Designing an antibody Fv against a DUF4258 protein

The target is a DUF4258 domain-containing protein from Thermofilum adornatum.

Target sequence: MGYKIRLTKHAMERMALRAISLSELELALSGDPSYRDKTGAEIYVKKLKDYSLIVIVNKIDDILKVITVYKARKVDKLIRNKLRKGLWEKLK

Starting Fv: VH: EVQLQQSGPELVKPGASVKMSCKASGYTFTDYTMHWVKQKPGQGLEWIGYIFAEIDLVKYNEKFKGKATLTSDKSSSTAYMELSSLASEDSAVYYCARNDYRSGLDYWGQGTLVTVSA VL: NIMMTQSPSSLAVSAGEKVTMSCKSSQSLLYDEEGITYLAWYQQKPGQSPKLLIYWASKRASGVPDRFTGSGSGTDFTLTISSVQAEDLAVYYCHQADSDQTFGGGTKLEIK

Predicted structure:
């Protein structure tokens, strides 16, 4: 792992409220980001058994600043809607 | 096997403080939030707060701010709750419970009975 | 702060009967992006700690018999026991985990 992970207060509260462990967060961030939003934040998607994790990150040098994190049961529908509305763009 | 083992019952006088423990085993303590719940005899469940030891985050139900203090010891996988300035209304069973990935309290301790009597 | 209201406060039925009980939240627990409703049901038998029955409004926890069914969305939630057994004597609590954790007041189930 070549990046340091930094959590915003909002991300920490979402992890506690949604029962998202640091281990799950690190697993989601171990791959490459899949999308970018209009602010330039990168979006990591990790499919798990009962849901997917969506992690929204500002990347600054060697730091992944986690802005927010949440679970999605219908991740394909979520992604299609975000792309259709132009809110997210796919990364290669 | 996930287990939450709570400390034994406490008989205390009004005005005293008590610190109880909840020792976790069978999972990685820092991966889960630990919640505390109060139940007065014959009454329902009342949420006190949680501690997320991995990031030192504590949140309290407003009703319990100043009454309860939540701490933990990562090296012993133990969560603690201290109740201060005890009064008769603090007589209750106090549970610890793990909040899992489903946002459910999936494992509960056996409860710690606190009895406040003159 | 989200308030949870359960009804009825108690009921008594014969073994084998179907039971439904209600839990209503003071605001919607529906999250469009997540597709998850953080609503759980707990069973507390006499003298025991609570036990998780249902999470995400409708999913049974491990080891929970299929006679227990959670349903509902938004603000209105129901726990149904399709054929009550003697061992189901308990108080049943709903619980929301969206913000400050809130329990309903409980529904006591007695078996005649």
């Amino acid at each position: 792992m070549g990046y340091k992970i930094r959590l915003t207060k909002h991300a920490m509260e979402r992890m506690a409220l949604r029962a998202i462990s640091l281990s799950e967060l690190e697993l989601a961030l171990s791959g490459d980001p899949s999308y970018r939003d209009k602010t330039g934040a990168e979006i990591y998607v990790k499919k798990l058994k009962d849901y997917s994790l969506i992690v929204i990150v500002n990347k600054i040098d060697d730091i992944l600043k986690v802005i927010t994190v949440y679970k999605a049961r219908k991740v394909d529908k979520l992604i299609r809607n975000k792309l259709r509305k132009g809110l997210w763009e796919k990364l290669k | 096997e996930v287990q939450l083992q709570q400390s034994g019952p406490e008989l205390v006088k009004p005005g005293a403080s008590v610190k109880m423990s909840c020792k976790a085993s069978g999972y990685t303590f820092t991966d889960y939030t630990m919640h505390w719940v109060k139940q007065k005899p014959g009454q329902g469940l009342e949420w006190i707060g949680y501690i997320f030891a991995e990031i030192d985050l504590v949140k309290y139900n407003e009703k319990f701010k100043g009454k309860a203090t939540l701490t933990s010891d990562k090296s012993s996988s133990t969560a603690y709750m201290e109740l201060s300035s005890l009064a008769s209304e603090d007589s209750a069973v106090y549970y610890c419970a793990r909040n899992d990935y489903r946002s459910g309290l999936d494992y509960w301790g056996q409860g710690t009975l606190v009895t406040v009597s003159a | 702060n989200i308030m949870m209201t359960q009804s009825p406060s108690s009921l008594a039925v014969s073994a084998g009967e179907k039971v439904t009980m209600s839990c209503k939240s003071s605001q919607s627990l529906l999250y469009d992006e997540e597709g998850i409703t953080y609503l759980a049901w707990y069973q507390q038998k006499p003298g025991q700690s609570p036990k998780l029955l249902i999470y995400w409004a409708s999913k049974r926890a491990s080891g929970v018999p299929d006679r227990f069914t959670g349903s509902g969305s938004g603000t209105d939630f129901t726990l149904t026991i399709s054929s009550v057994q003697a061992e189901d004597l308990a108080v049943y609590y709903c619980h929301q985990a969206d913000s400050d954790q809130t329990f309903g007041g409980g529904t006591k189930l007695e078996i005649k």

The site spans the target's mostly helical stretch from M12 to E24, together with D50, Y51 and the segment from Y70 to R73. Binder residues are marked HC for the heavy chain or LC for the light chain, and unmarked residues belong to the target. Numbering is sequential along each chain and follows no antibody scheme. All structures and outcomes here are computed, not measured.

Q: What does HC N99Q do to the starting design?

A: The predicted effect is positive, and this mutant becomes the current lead. In CDR-H3, the asparagine hydrogen-bonds to the backbone of target A16. The longer glutamine instead rests against L17, as does HC Y50 now, so better coverage of that leucine may explain the gain.

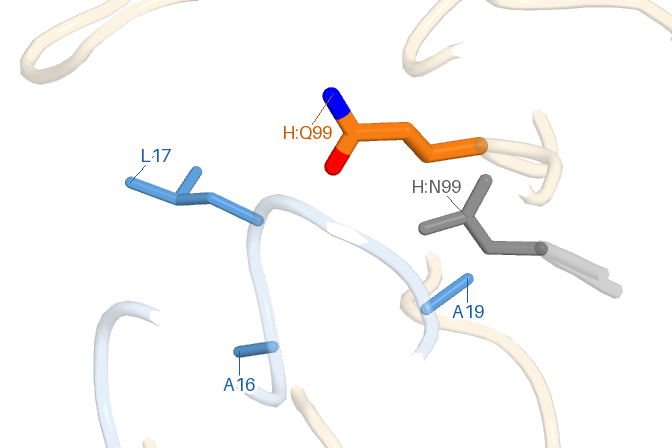
HC N99Q, with the old side chain in gray, the new one in orange, and target A16, L17 and A19 in blue. Throughout, dashed lines are the polar contacts of just the one model drawn; only those that persist from model to model count as bonds in the text.

Q: How does LC E34V compare with the current lead?

A: It ranks far lower. This CDR-L1 glutamate forms a salt bridge with target R18 and lies against Y70 and K71, while the mutant yields no reliable model of the complex. Valine both removes the charge and branches close to the backbone, and this result cannot separate those effects.

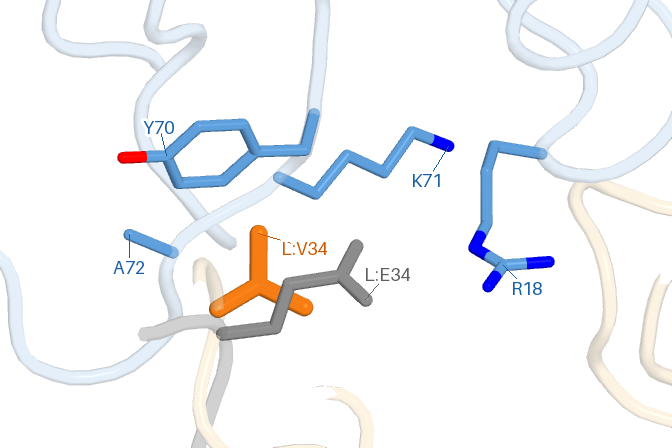
LC E34V laid onto the earlier design's pose, beside target R18, Y70, K71 and A72.

Q: What about LC S99I, in CDR-L3?

A: The modelled interface deteriorates. Serine only grazes target L17, and isoleucine packs against it properly. However, HC Q99 loses its own contact with L17, HC I55 leaves L22, and LC E33 loses its hydrogen bond to Y70. The added bulk may displace neighbours that are already well seated.

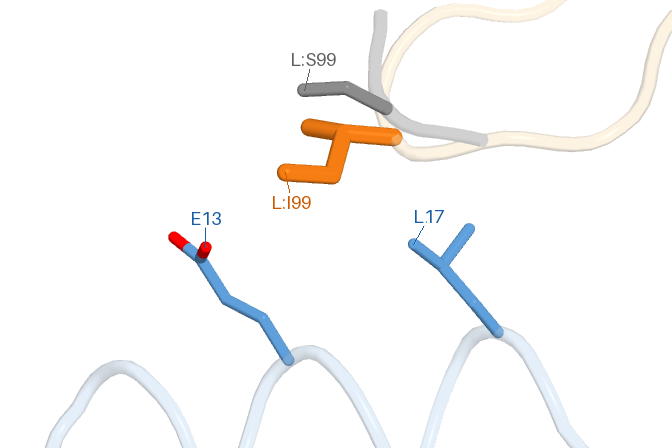
LC S99I near target E13 and L17.

Q: What happens with HC Y50F + I55G?

A: This CDR-H2 pair is predicted to be harmful. Phenylalanine keeps the tyrosine's packing against target A16 and L17, but glycine gives up the isoleucine's contacts with M12 and L22. HC F52 also leaves M15, HC E54 loses its hydrogen bond to the L22 backbone, and HC T33 trades a hydrogen bond to A16 for packing. Uncovering the hydrophobic patch is a plausible cause, although neither mutation is tested alone.

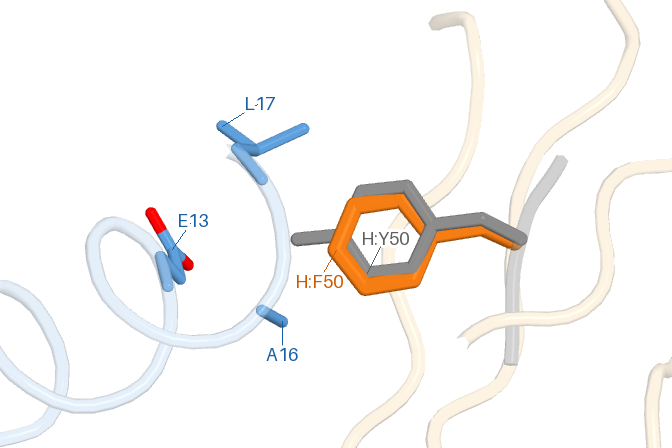
HC Y50F with target E13, A16 and L17.

Q: How does LC E34T fare?

A: It is expected to be a much weaker binder. Threonine is polar, but too short to copy the glutamate's contacts with target R18, Y70 and K71, and the Fv cannot be placed with confidence. Threonine branches as valine does, a shape that may suit this loop poorly.

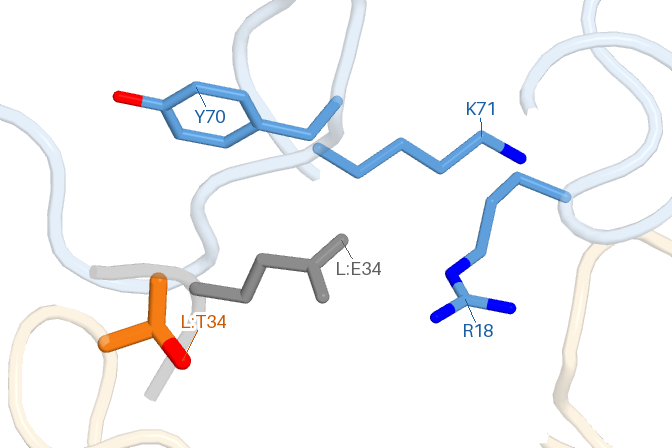
LC E34T laid onto the earlier design's pose, with target R18, Y70 and K71.

Q: What is the effect of HC F52S + E54R?

A: The predicted effect is negative. The phenylalanine ring covers target M15 and A16, whereas serine makes no lasting contact. The glutamate lies against S21 and L22 and hydrogen-bonds to the L22 backbone, whereas arginine only brushes L22. Elsewhere, LC D98 gains a backbone hydrogen bond to R18 but loses a salt bridge to R14, and contacts with L17 and Y70 lapse. Either mutation could be responsible.

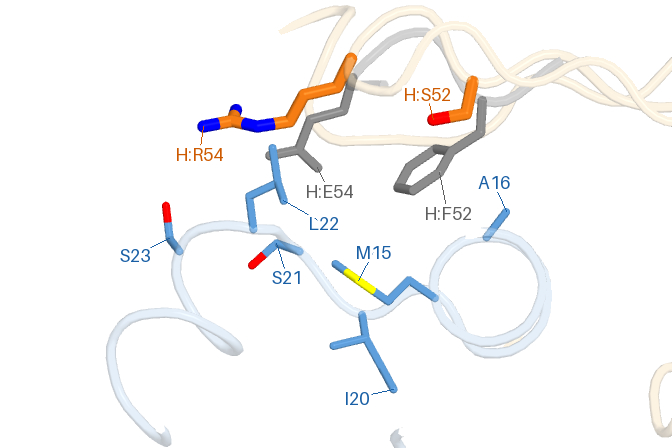
HC F52S + E54R among target M15, A16, S21 and L22.

Q: And LC G35Q + Y38D, in CDR-L1?

A: The pair is predicted to be harmless, ranking about level, and is not kept. LC position 35 stays marginal, skimming target K74 instead of R73. LC Y38 packs against R18 and hydrogen-bonds to it, and aspartate substitutes a salt bridge, which may be a roughly even trade. HC K59 also gains a salt bridge with E13.

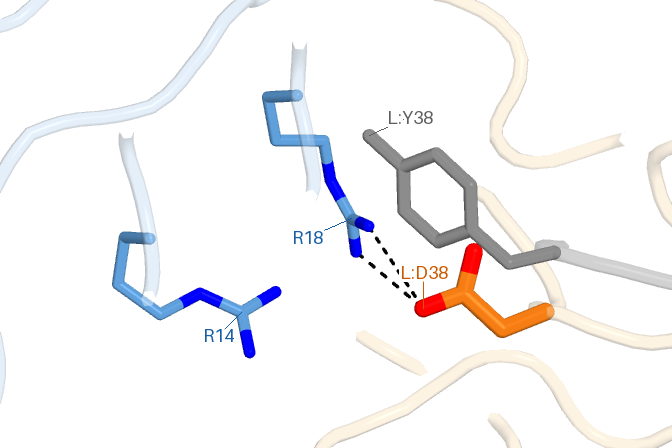
LC Y38D beside target R14 and R18.

Q: What does LC E34Y do?

A: The modelled interface deteriorates sharply. With an aromatic ring replacing the glutamate beside target R18, Y70 and K71, no dependable binding arrangement emerges. The ring may be too large for this spot.

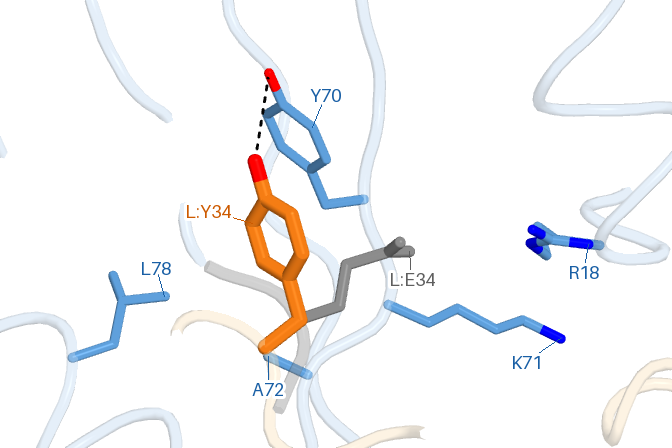
LC E34Y with target R18, Y70, K71 and L78.

Q: How does LC E34T + S99G compare?

A: It ranks far below the current lead. The mutant gives up the glutamate at target R18 and the serine's faint touch on L17, and its position on the target is uncertain. LC E34T alone does similar damage, so little can be learned about LC S99G.

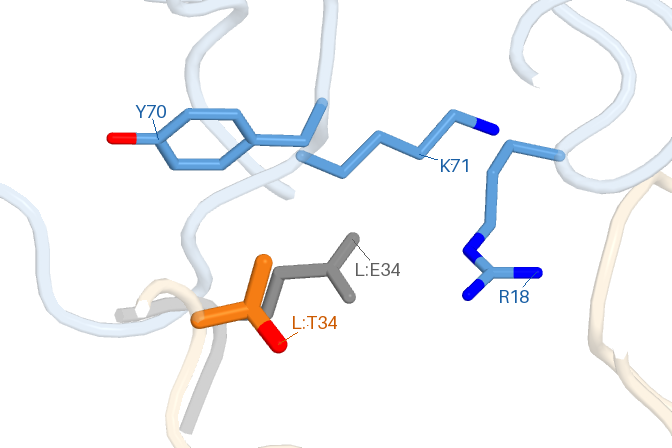
LC E34T from the double mutant, laid onto the earlier design's pose near target R18, Y70 and K71.

Q: What about LC E34I?

A: The predicted effect is strongly negative. A branched hydrocarbon replaces the glutamate facing target R18, and no trustworthy complex results. Taken with valine, threonine and tyrosine, this suggests that the position tolerates branching or bulk poorly.

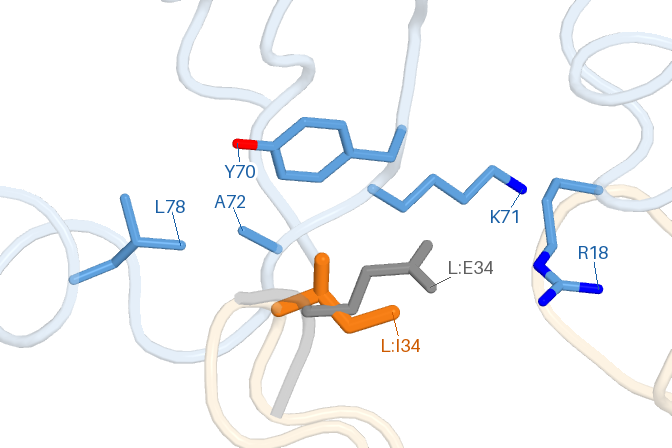
LC E34I near target R18, Y70, K71 and L78.

Q: What comes of HC L57I + LC Y38K?

A: This mutant is expected to bind much more weakly. In the current lead, HC L57 rests on target M12 and E13, and LC Y38 engages R18. The mutant has no settled pose to inspect. Lysine next to arginine could be repulsive, which fits the tolerance of aspartate there, but the altered branching at HC position 57 may also contribute.

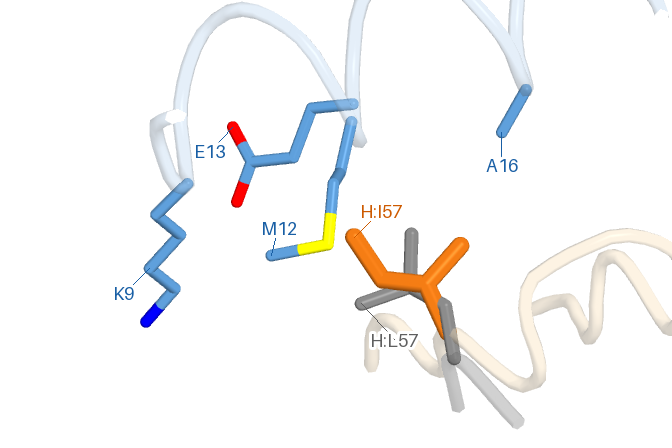
HC L57I with target K9, M12, E13 and A16.

Q: How does HC F52L + I55N fare?

A: It is predicted to be very harmful. The ring over target M15 and A16 becomes a smaller aliphatic group, and the isoleucine against M12 and L22 becomes a polar amide. No convincing complex is found. Poorer coverage of this nonpolar surface is a reasonable inference, though each mutation's share is unknown.

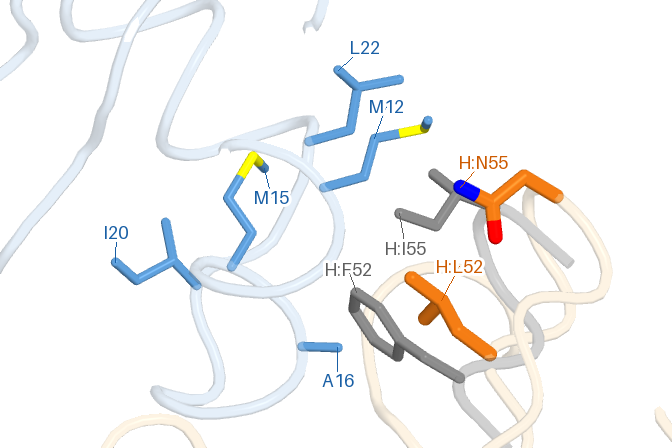
HC F52L + I55N beside target M12, M15, A16 and L22.

Q: What happens with LC Y38L?

A: It ranks far lower, with no reliable placement on the target. Leucine offers target R18 neither the tyrosine's ring and hydroxyl nor the aspartate's negative charge. The position seems to need a partner suited to arginine, and hydrophobicity alone does not appear to suffice.

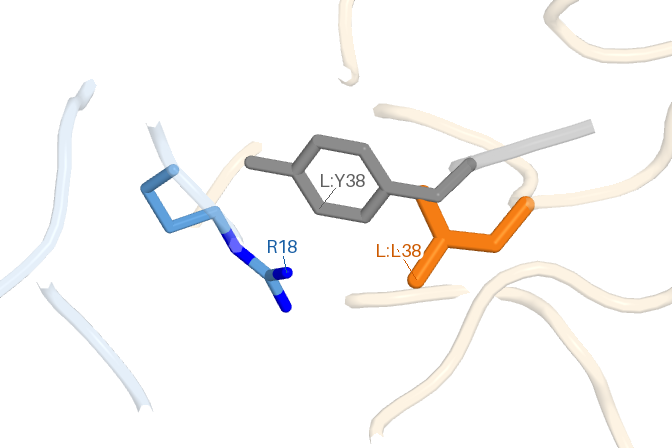
LC Y38L next to target R18.

Q: What is the effect of HC T33V + I55L?

A: The modelled interface improves, and both mutations enter the current lead. In CDR-H1, valine replaces the threonine's hydrogen bond to the target A16 backbone with packing on A16. Leucine keeps the isoleucine's contacts with M12 and L22 and also reaches M15. HC Q99 now hydrogen-bonds to the A16 backbone and rests on A19, and the LC D98 backbone bonds to R18. In exchange, HC Y50 and HC Q99 stop packing against L17, and LC Y38 loses its hydrogen bond to R18. A closer fit to the helix may explain the gain, but neither mutation can be credited alone.

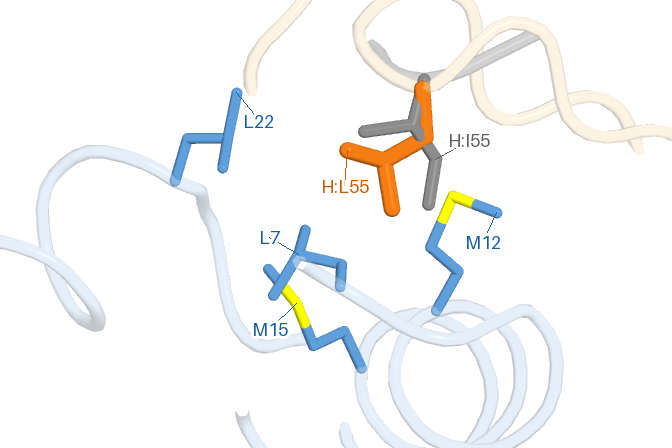
HC I55L among target L7, M12, M15 and L22.

Q: And HC D31E + Y101K?

A: This mutant is expected to be a stronger binder and becomes the current lead. In CDR-H1, the longer glutamate settles against target S21, which aspartate scarcely reaches. In CDR-H3, the tyrosine lies against D50 and Y51 and hydrogen-bonds to D50. Lysine instead packs against E24 and forms a salt bridge with it, keeping the backbone hydrogen bond to K71. HC R102 now pairs with D50, and HC E54 gains packing on S21. Matching these target acids with positive charges probably helps, although the mutations are only tested together.

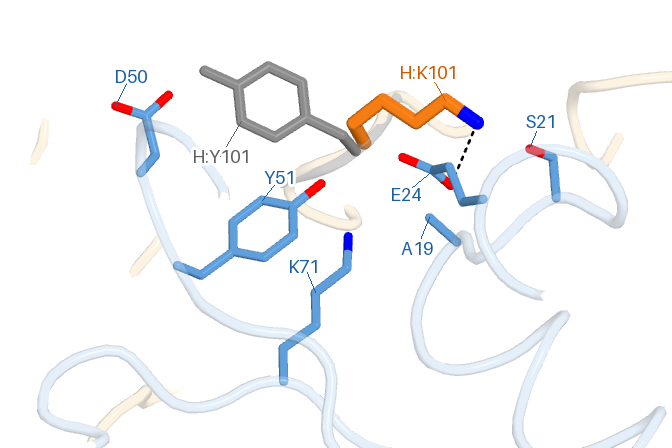
HC Y101K with target E24, D50, Y51 and K71.

Q: What does LC E34G do?

A: It is predicted to be helpful and is carried forward. Glycine gives up the salt bridge to target R18 and the packing against R18, Y70 and K71, keeping only a backbone-to-backbone hydrogen bond with R73. LC D32 takes over the salt bridge, LC I36 gains contact with A72, and HC R102 packs against D50, while LC E33 lets go of Y70, L78 and K82. The glutamate is therefore dispensable. Glycine may let the loop rearrange in a way that branched or aromatic residues cannot.

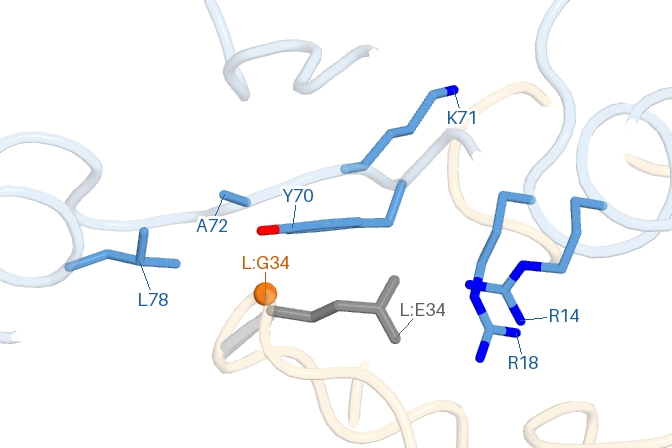
LC E34G near target R18, Y70, K71 and A72.

Q: How does LC D98V compare?

A: The ranking is about unchanged, and the current lead stays. This CDR-L3 position loses its salt bridge with target R18 but keeps its backbone hydrogen bond to that residue. With LC D32 also paired to R18, the charge may be redundant.

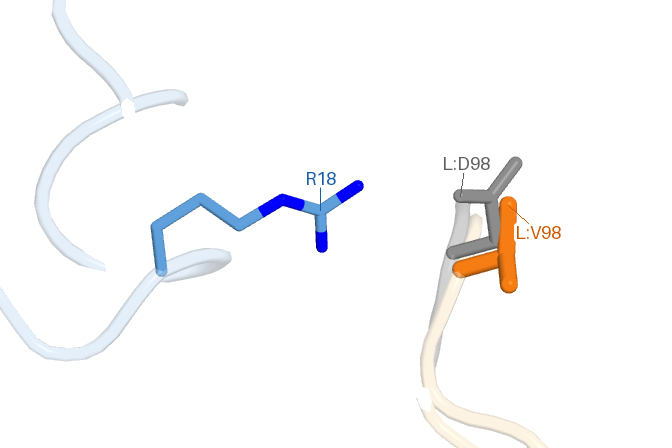
LC D98V beside target R18.

The best design overall carries HC D31E + T33V + I55L + N99Q + Y101K and LC E34G. It ranks far higher than the start, and its interface is predicted with confidence.

Final Fv: VH: EVQLQQSGPELVKPGASVKMSCKASGYTFTEYVMHWVKQKPGQGLEWIGYIFAELDLVKYNEKFKGKATLTSDKSSSTAYMELSSLASEDSAVYYCARQDKRSGLDYWGQGTLVTVSA VL: NIMMTQSPSSLAVSAGEKVTMSCKSSQSLLYDEGGITYLAWYQQKPGQSPKLLIYWASKRASGVPDRFTGSGSGTDFTLTISSVQAEDLAVYYCHQADSDQTFGGGTKLEIK

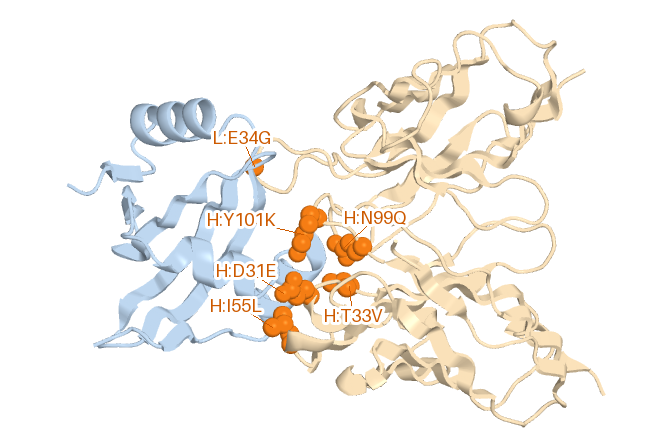
The final complex, with the target in pale blue, the binder in pale orange, and side chains that differ from the start as orange spheres.

Against this target, the predictions favor hydrophobic cover for M12, M15, A16 and L22, supplied by HC V33, HC Y50, HC F52, HC L55 and HC L57. Around that patch they favor polar side chains that reach the target backbone: HC E54 at L22, HC Q99 at A16 and L17, and HC S103 at L17. Target E24 and D50 are met by the positive charges of HC K101 and HC R102.

Target R18 is best served by tyrosine at LC position 38, where aspartate also appears tolerated, and by a nearby acid such as LC D32. Glycine is the preferred residue among those tried at LC position 34, with LC I36 and LC W56 packing around target R73. The predictions argue against branched or aromatic residues at LC position 34, leucine and probably lysine at LC position 38, isoleucine at LC position 99, and combinations that put smaller or polar side chains at HC positions 52 and 55.